Acyl carrier protein is a small, acidic protein that carries growing acyl chains during fatty acid synthesis. The site considered here was a largely helical surface with an adjoining loop, where exposed hydrophobic side chains lay beside several glutamates. The binder was a nanobody (VHH) of 119 residues.

Target sequence: MVFERIRTIISTQLNIPEAHMEIDTSFVSELNADSLDIFQIVMALEEEFEIEIPEEYISKIDTIRDAVTYIKIHLGIIEE

Starting nanobody: EVQLVESGGGLVQPGGSLTLSCAASGFEFLIHKSAWYRQAPGKKRELVAGISSSGTQFYMDSVKGRFTISRDNAKNSVYLQMNSLRAEDTAVYYCATPAKSRGRTSRVWGQGTLVTVSS

Co-folded model of the target and the binder:
């Protein structure tokens, strides 16, 4: 659920099909996201989930899993 | 309660310059990160420039070297200096920032300011 929502946002922002994305896909090395792309994705995630993502966490986000983990923790969501 | 007001748009010749301003009101705390977007007629809105809470600046490729985003936290304002303007820069420009209200964060948008670059 959280992964699928995040993947859809990334697909929309980068104009890359969702099928090219797995949980451990790297934004920079595999999706070729530049720093503006990452900033834009973060803003879209903040809007979707109604949260703030601190800059210190943004620098630690490399994979989609990293983004999923942050969102789950800050929303208190534990998915099986 | 939270409001953003863009200003500074207008008609300018190619090669000209404009400074856009975005003033925030109703915030208890400073704007942390902000962005300028633009939307030309019939086009999707696109991110033009962003500025992080630490002041790191981000630009789309087509505006690098021509546009500068900046922030004045004392005035709760964000600016976009636009130089060497081109016809393709014609758009309504919007500023956006996340804002907290009653423990929730939501993106706040201004009403937009029109920039027209024409001979």
């Amino acid at each position: 659920m959280v992964f699928e929502r995040i993947r859809t946002i990334i697909s929309t922002q980068l104009n890359i099909p969702e099928a090219h994305m797995e949980i451990d896909t790297s934004f920079v090395s595999e999706l070729n996201a530049d720093s503006l792309d990452i900033f834009q994705i973060v803003m879209a995630l903040e809007e979707e989930f109604e949260i703030e993502i601190p800059e210190e966490y943004i620098s630690k986000i490399d994979t989609i899993r990293d983004a999923v983990t942050y969102i789950k923790i800050h929303l208190g969501i534990i998915e099986e | 309660e939270v409001q953003l007001v863009e200003s500074g748009g207008g008609l300018v010749q190619p090669g000209g310059s404009l400074t856009l301003s975005c003033a925030a009101s109703g915030f208890e705390f400073l704007i942390h990160k902000s962005a300028w977007y633009r939307q030309a007629p019939g086009k999707k809105r696109e991110l033009v420039a962003g500025i992080s809470s630490s002041g790191t600046q981000f630009y789309m490729d087509s505006v690098k070297g021509r546009f500068t985003i900046s922030r004045d936290n004392a005035k709760n304002s964000v600016y976009l200096q636009m130089n060497s303007l081109r016809a393709e820069d014609t758009a309504v420009y919007y500023c956006a920032t996340p804002a907290k209200s009653r423990g929730r964060t939501s993106r706040v948008w201004g009403q937009g300011t029109l920039v027209t670059v024409s001979s």

All structures and binding effects described here were computed, and none was measured. Numbering runs sequentially along each chain, not by an antibody scheme. Each mutant was made from, and compared with, the best nanobody so far, called the parent sequence.

## Mutant 1: A35L/S54I

A35 in CDR1 grazed target F39 and M43, while S54 in CDR2 hydrogen-bonded to target E55 through both backbone and side chain. A35L/S54I was predicted to strongly disfavor complex formation and was dropped. No reliable bound structure emerged, so crowding at position 35 and loss of the serine hydroxyl remained only possible causes.

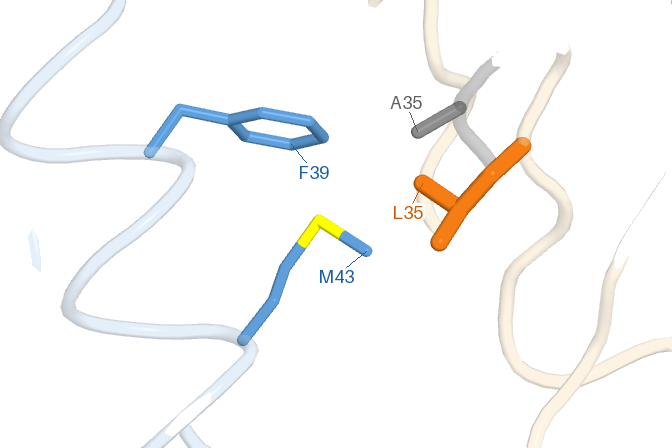
A35L is shown near target F39 and M43, with the old side chain gray, the new one orange and target residues blue. Throughout, dashed lines are the polar contacts of just the one model drawn; some don't hold up in repeat predictions, and the text doesn't count them.

## Mutant 2: S52Y/T105V

S52 in CDR2 hydrogen-bonded to target E55. T105 in CDR3 made a main-chain hydrogen bond with target E50 and lay against I51 and E52. In this binder, S52Y/T105V boosted predicted binding, and the mutant became the parent sequence.

Y52 packed against target F39, E55 and I58, and V105 kept the main-chain bond while adding packing on E50. Binder A35 and P98 settled onto target F39 and M43, respectively. The added packing probably outweighed the hydrogen bonds to E55 lost from binder positions 52 to 54, though neither substitution was tested alone.

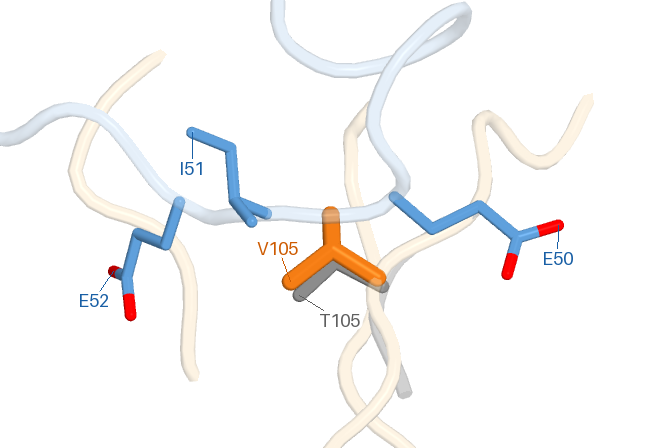
T105V is shown beside target E50, I51 and E52.

## Mutant 3: S54N/V105M

S54 hydrogen-bonded to target E55, and V105 lay along the target loop from E50 to E52. Computed affinity after S54N/V105M stood below that of the parent sequence, which was kept. N54 still bonded to E55, but M105 lost the main-chain bond to E50 and the contact with I51, suggesting that a long side chain fitted this loop poorly.

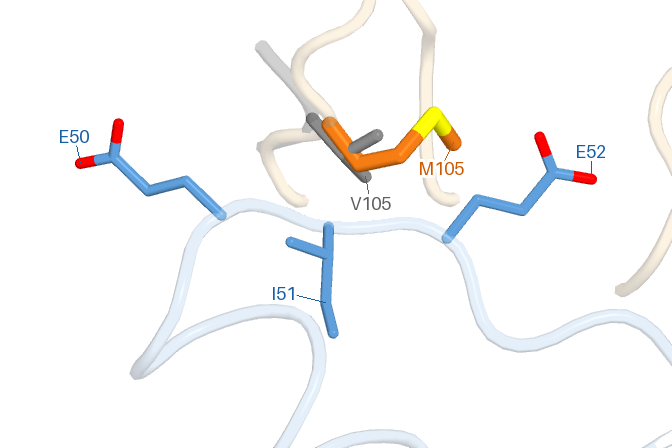
V105M is shown beside target E50, I51 and E52.

## Mutant 4: K33G/P98R

K33 in CDR1 lay across target F39 and M43, formed a salt bridge with E46 and hydrogen-bonded to the I53 backbone. P98 in CDR3 rested on target M43. With K33G/P98R in place, the modelled binder fell far short of the parent sequence and was discarded. It could not be placed on the target with confidence. Glycine would have removed the lysine's side-chain contacts, and arginine may have been hard to accommodate near M43.

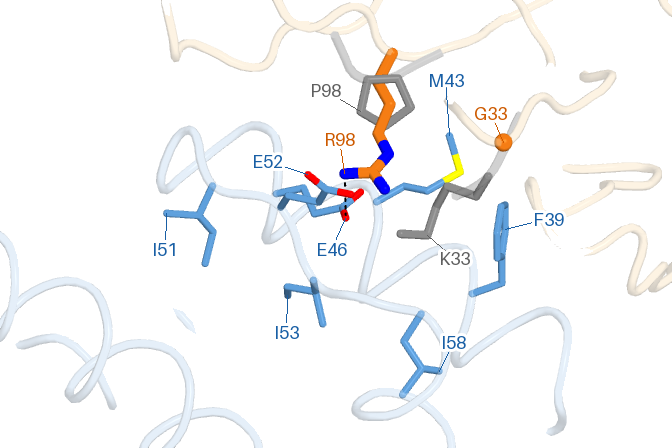
K33G/P98R is shown with target residues including F39, M43, E46 and I53.

## Mutant 5: Y59L

Y59 in CDR2 made only glancing contact with target L36. Y59L was predicted to leave complex formation essentially unaffected and was not retained. Leucine was equally peripheral, so this position probably contributed little directly.

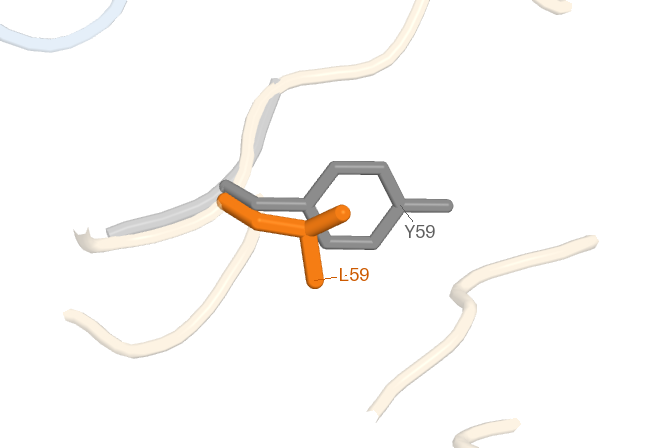
Y59L is shown, with no target residue near enough to be drawn.

## Mutant 6: K33N/A35P

K33 spanned target F39, M43, E46 and I53, and A35 touched target F39. K33N/A35P reduced predicted binding and was set aside. N33 held only a hydrogen bond to E46, and P35 met M43 instead of F39. Framework L47 gained target M43 but left L36, and binder P98 lost its M43 contact. The short asparagine probably covered too little hydrophobic surface, although proline may also have distorted the binder's backbone.

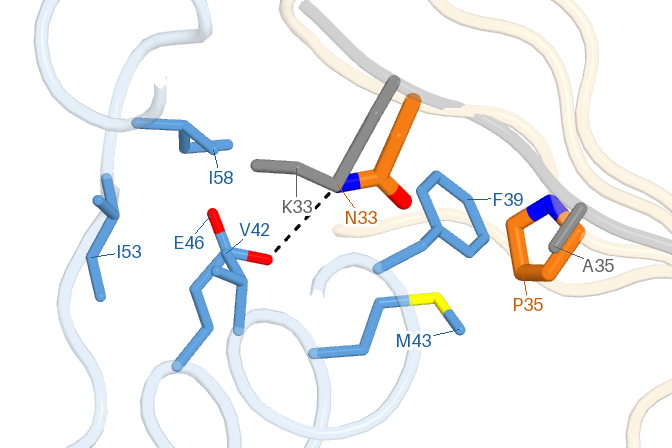
K33N/A35P is shown with target residues including F39, M43 and E46.

## Mutant 7: H32M/R107K

H32 in CDR1 touched and hydrogen-bonded to target E52. R107 in CDR3 packed against target M43 and E47, bonding to the backbone of the first and pairing with the charge of the second. Predicted affinity after H32M/R107K stood about level with that of the parent sequence, which remained in use. Packing and the salt bridge survived, so the lost hydrogen bonds seemed dispensable here.

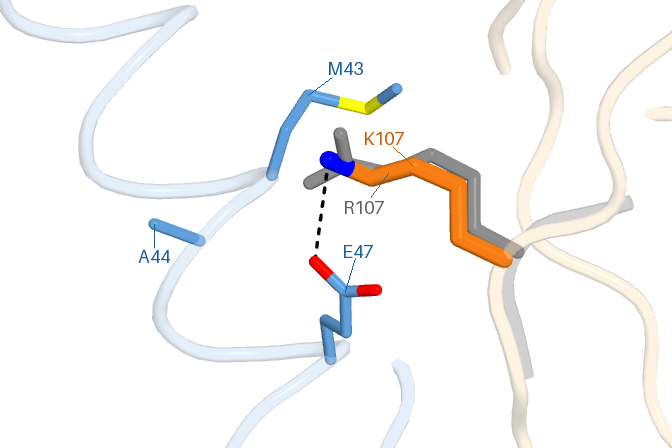
R107K is shown near target M43, A44 and E47.

## Mutant 8: K33W/P98I

K33 paired with target E46 and reached F39, M43 and I53, while P98 touched target M43. With K33W/P98I in place, the binder was predicted to underperform the parent sequence and was not kept. W33 covered F39 and M43 and hydrogen-bonded to E46, and I98 also met E46. Binder V105, however, lost its main-chain bond to target E50 and its packing on E52. The added bulk may have displaced CDR3.

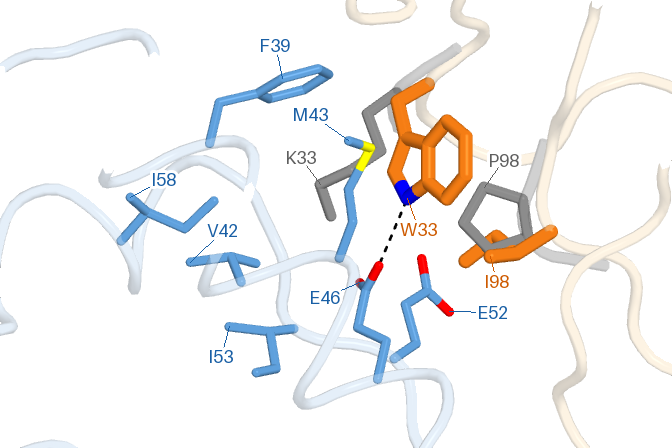
K33W/P98I is shown with target residues including F39, M43, E46 and E52.

## Mutant 9: P98L/R104D

P98 lay on target M43, and R104 in CDR3 formed a salt bridge with target E50. In the model, P98L/R104D left complex formation about unchanged, and the parent sequence stayed.

L98 packed against target E46 and E52, whereas D104 put a like charge near E50. Binder V105 again lost its main-chain bond and E52 contact, K33 gained target V42, and R107 switched its salt bridge from target E47 to E46. Gains and losses may have cancelled.

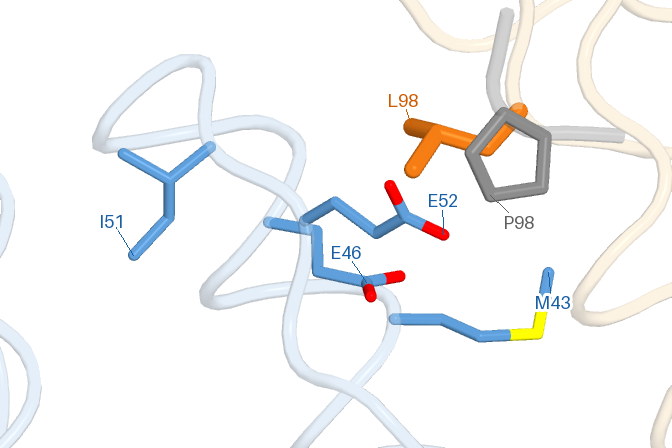
P98L is shown among target M43, E46, I51 and E52.

## Mutant 10: F58V

F58 in CDR2 covered target S35, L36 and F39. F58V boosted predicted binding and entered the parent sequence. Valine touched the same residues, so the contacts did not explain the gain. A compact side chain may simply have sat more easily against the helix.

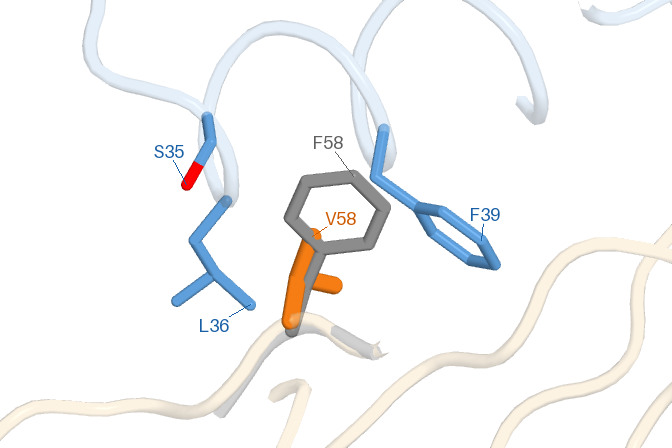
F58V is shown against target S35, L36 and F39.

## Mutant 11: K100R

K100 in CDR3 had no persistent contact with the target. Computed affinity after K100R stood roughly level with that of the parent sequence, and lysine was kept. R100 formed a salt bridge with target E52, but ion pairs at an interface rim often yield little, because water competes for both charges.

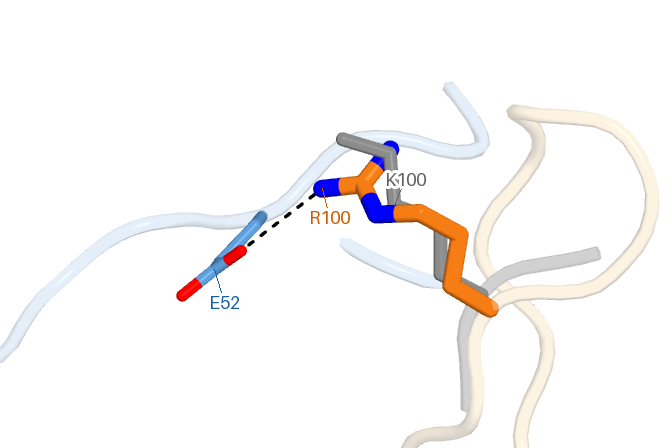
K100R is shown with target E52.

## Mutant 12: Y59D/R107K

Y59 brushed target L36, while R107 packed against target M43 and E47 and bonded to the M43 backbone. With Y59D/R107K in place, the modelled binder underperformed the parent sequence and was dropped.

D59 remained peripheral, K107 exchanged the backbone bond for a salt bridge with E47, and binder V105 lost its bond to target E50. Since R107K had been tolerated in mutant 7, aspartate was a plausible cause, but the different parent sequences left this uncertain.

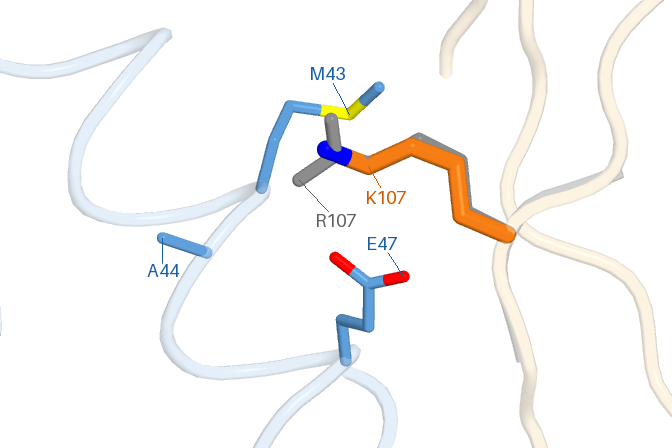
R107K is shown beside target M43, A44 and E47.

## Mutant 13: K33M/R107Y

K33 packed against target F39 and M43, with polar links to E46 and I53, and R107 lay on target M43 and E47. K33M/R107Y was predicted to favor complex formation, and both substitutions were carried forward.

M33 packed against target F39 and V42, while Y107 covered M43, E46 and E47 and hydrogen-bonded to E46. Binder A35 and Y37 replaced P98 on target M43, and binder H32 reached E46. The substitutions may have been complementary, methionine suiting the hydrophobic patch while tyrosine gave E46 a new polar partner.

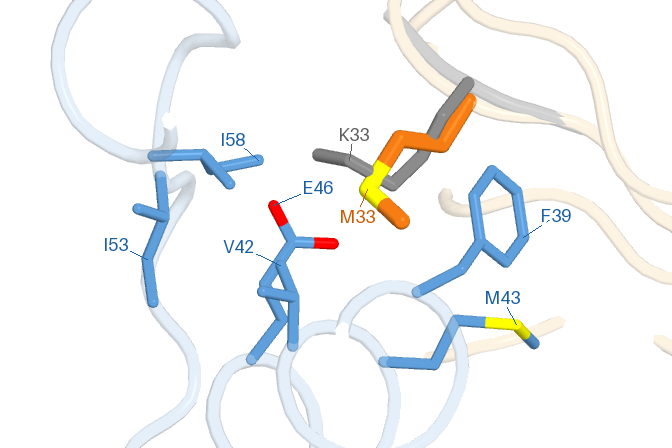
K33M is shown with target residues including F39, V42, M43 and E46.

## Mutant 14: V105A/Y107L

V105 touched target E50, I51 and E52, and Y107 covered target M43, E46 and E47. V105A/Y107L reduced predicted binding and was not adopted. A105 kept the main-chain bond but no longer reached E52, and L107 did not engage E46. The contacts recently gained by binder H32, A35 and Y37 also disappeared, though M33 and P98 met target M43. Both smaller side chains probably filled the interface less well.

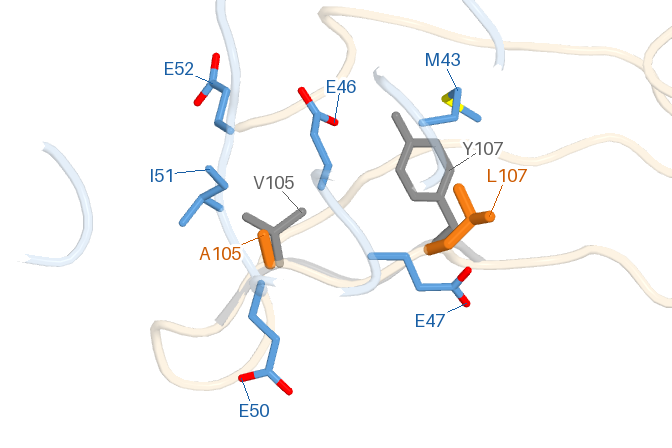
V105A/Y107L is shown with target M43, E46, E47 and E50 to E52.

## Mutant 15: Y59W/Y107R

Y59 skimmed target L36, and Y107 hydrogen-bonded to target E46 while covering M43 and E47. Predicted affinity after Y59W/Y107R fell below that of the parent sequence, which was retained. W59 gained no contact. R107 bonded to the M43 backbone and paired with E47 but left E46, and target M43 traded binder Y37 for M33 and P98. Loss of Y107 was the likelier cause, although it was not isolated.

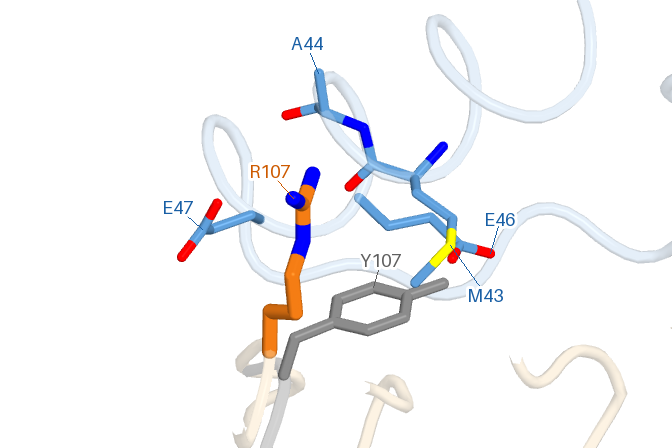
Y107R is shown near target M43, A44, E46 and E47.

## Mutant 16: L30A/Y52R

L30 in CDR1 rested on target E52, and Y52 lay against target F39, E55 and I58. With L30A/Y52R in place, the binder was predicted to fare far worse than the parent sequence and was discarded. No dependable complex was obtained. Arginine might have paired with E55, but it presumably could not replace the aromatic packing, and shortening L30 may have added to the loss.

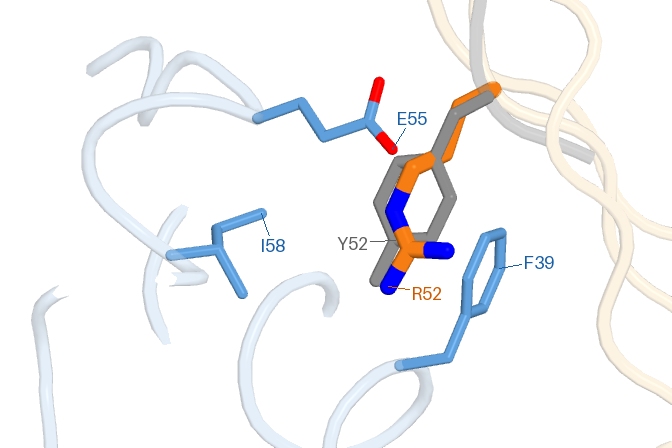
Y52R, laid onto the parent sequence's pose, is shown with target F39, E55 and I58.

## Mutant 17: V58T/Y107R

V58 touched target S35, L36 and F39, and Y107 engaged target M43, E46 and E47. V58T/Y107R was predicted to leave complex formation much as it was, and the parent sequence stood. T58 kept valine's packing and added hydrogen bonds to S35 and the L36 backbone. These may have offset the exchange at 107, where arginine again paired with E47 and left E46, while binder H32, A35 and Y37 lost packing.

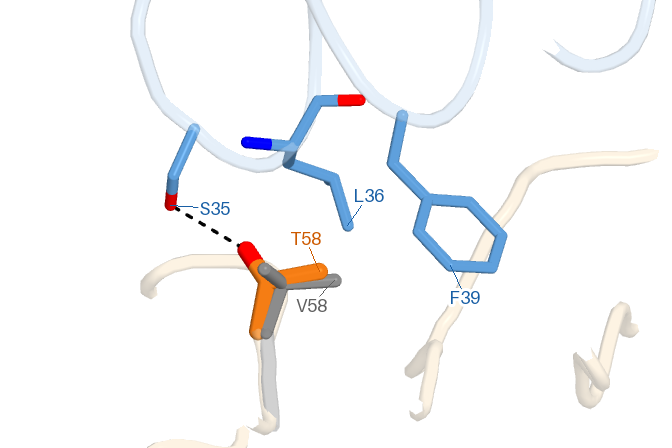
V58T is shown against target S35, L36 and F39.

## The resulting design

The best design was mutant 13, carrying K33M/S52Y/F58V/T105V/R107Y. It was predicted to be far better than the starting nanobody, with moderate confidence in the modelled interface.

Final sequence: EVQLVESGGGLVQPGGSLTLSCAASGFEFLIHMSAWYRQAPGKKRELVAGIYSSGTQVYMDSVKGRFTISRDNAKNSVYLQMNSLRAEDTAVYYCATPAKSRGRVSYVWGQGTLVTVSS

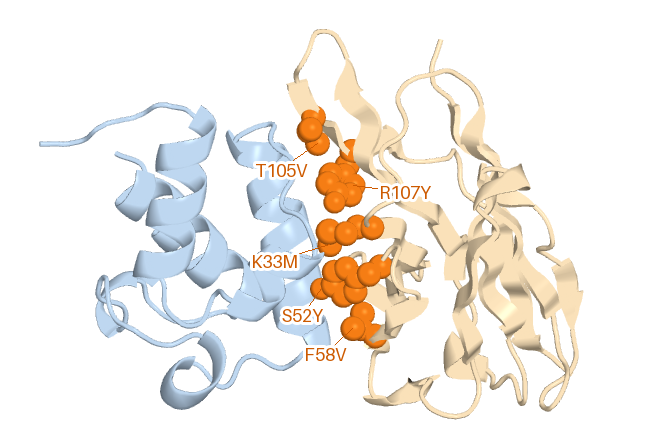
The whole final complex is shown with the target pale blue, the binder pale orange and side chains that differ from the start as orange spheres.

The predictions favored close packing over target F39, V42 and M43, with polar partners for the surrounding glutamates. In the binder, this meant tyrosine at 52 against target F39 and I58, and a flexible hydrophobic residue at 33 together with a tyrosine at 107 that bonded to target E46. Compact, branched side chains suited position 58 on the helix and position 105 along the loop. Binder A35, Y37 and L47 completed the hydrophobic contact, while H32, S54, T56 and R104 met the glutamates. Of the retained substitutions, only F58V was tested alone.

The predictions disfavored mutants with glycine, asparagine or tryptophan at 33, leucine or proline at 35, arginine at 52, methionine or alanine at 105, or leucine at 107, although each came with a second substitution. Changes at 59 and an extra salt bridge from 100 brought no computed benefit. Despite the target's acidity, side-chain fit appeared to matter more than additional charge pairing.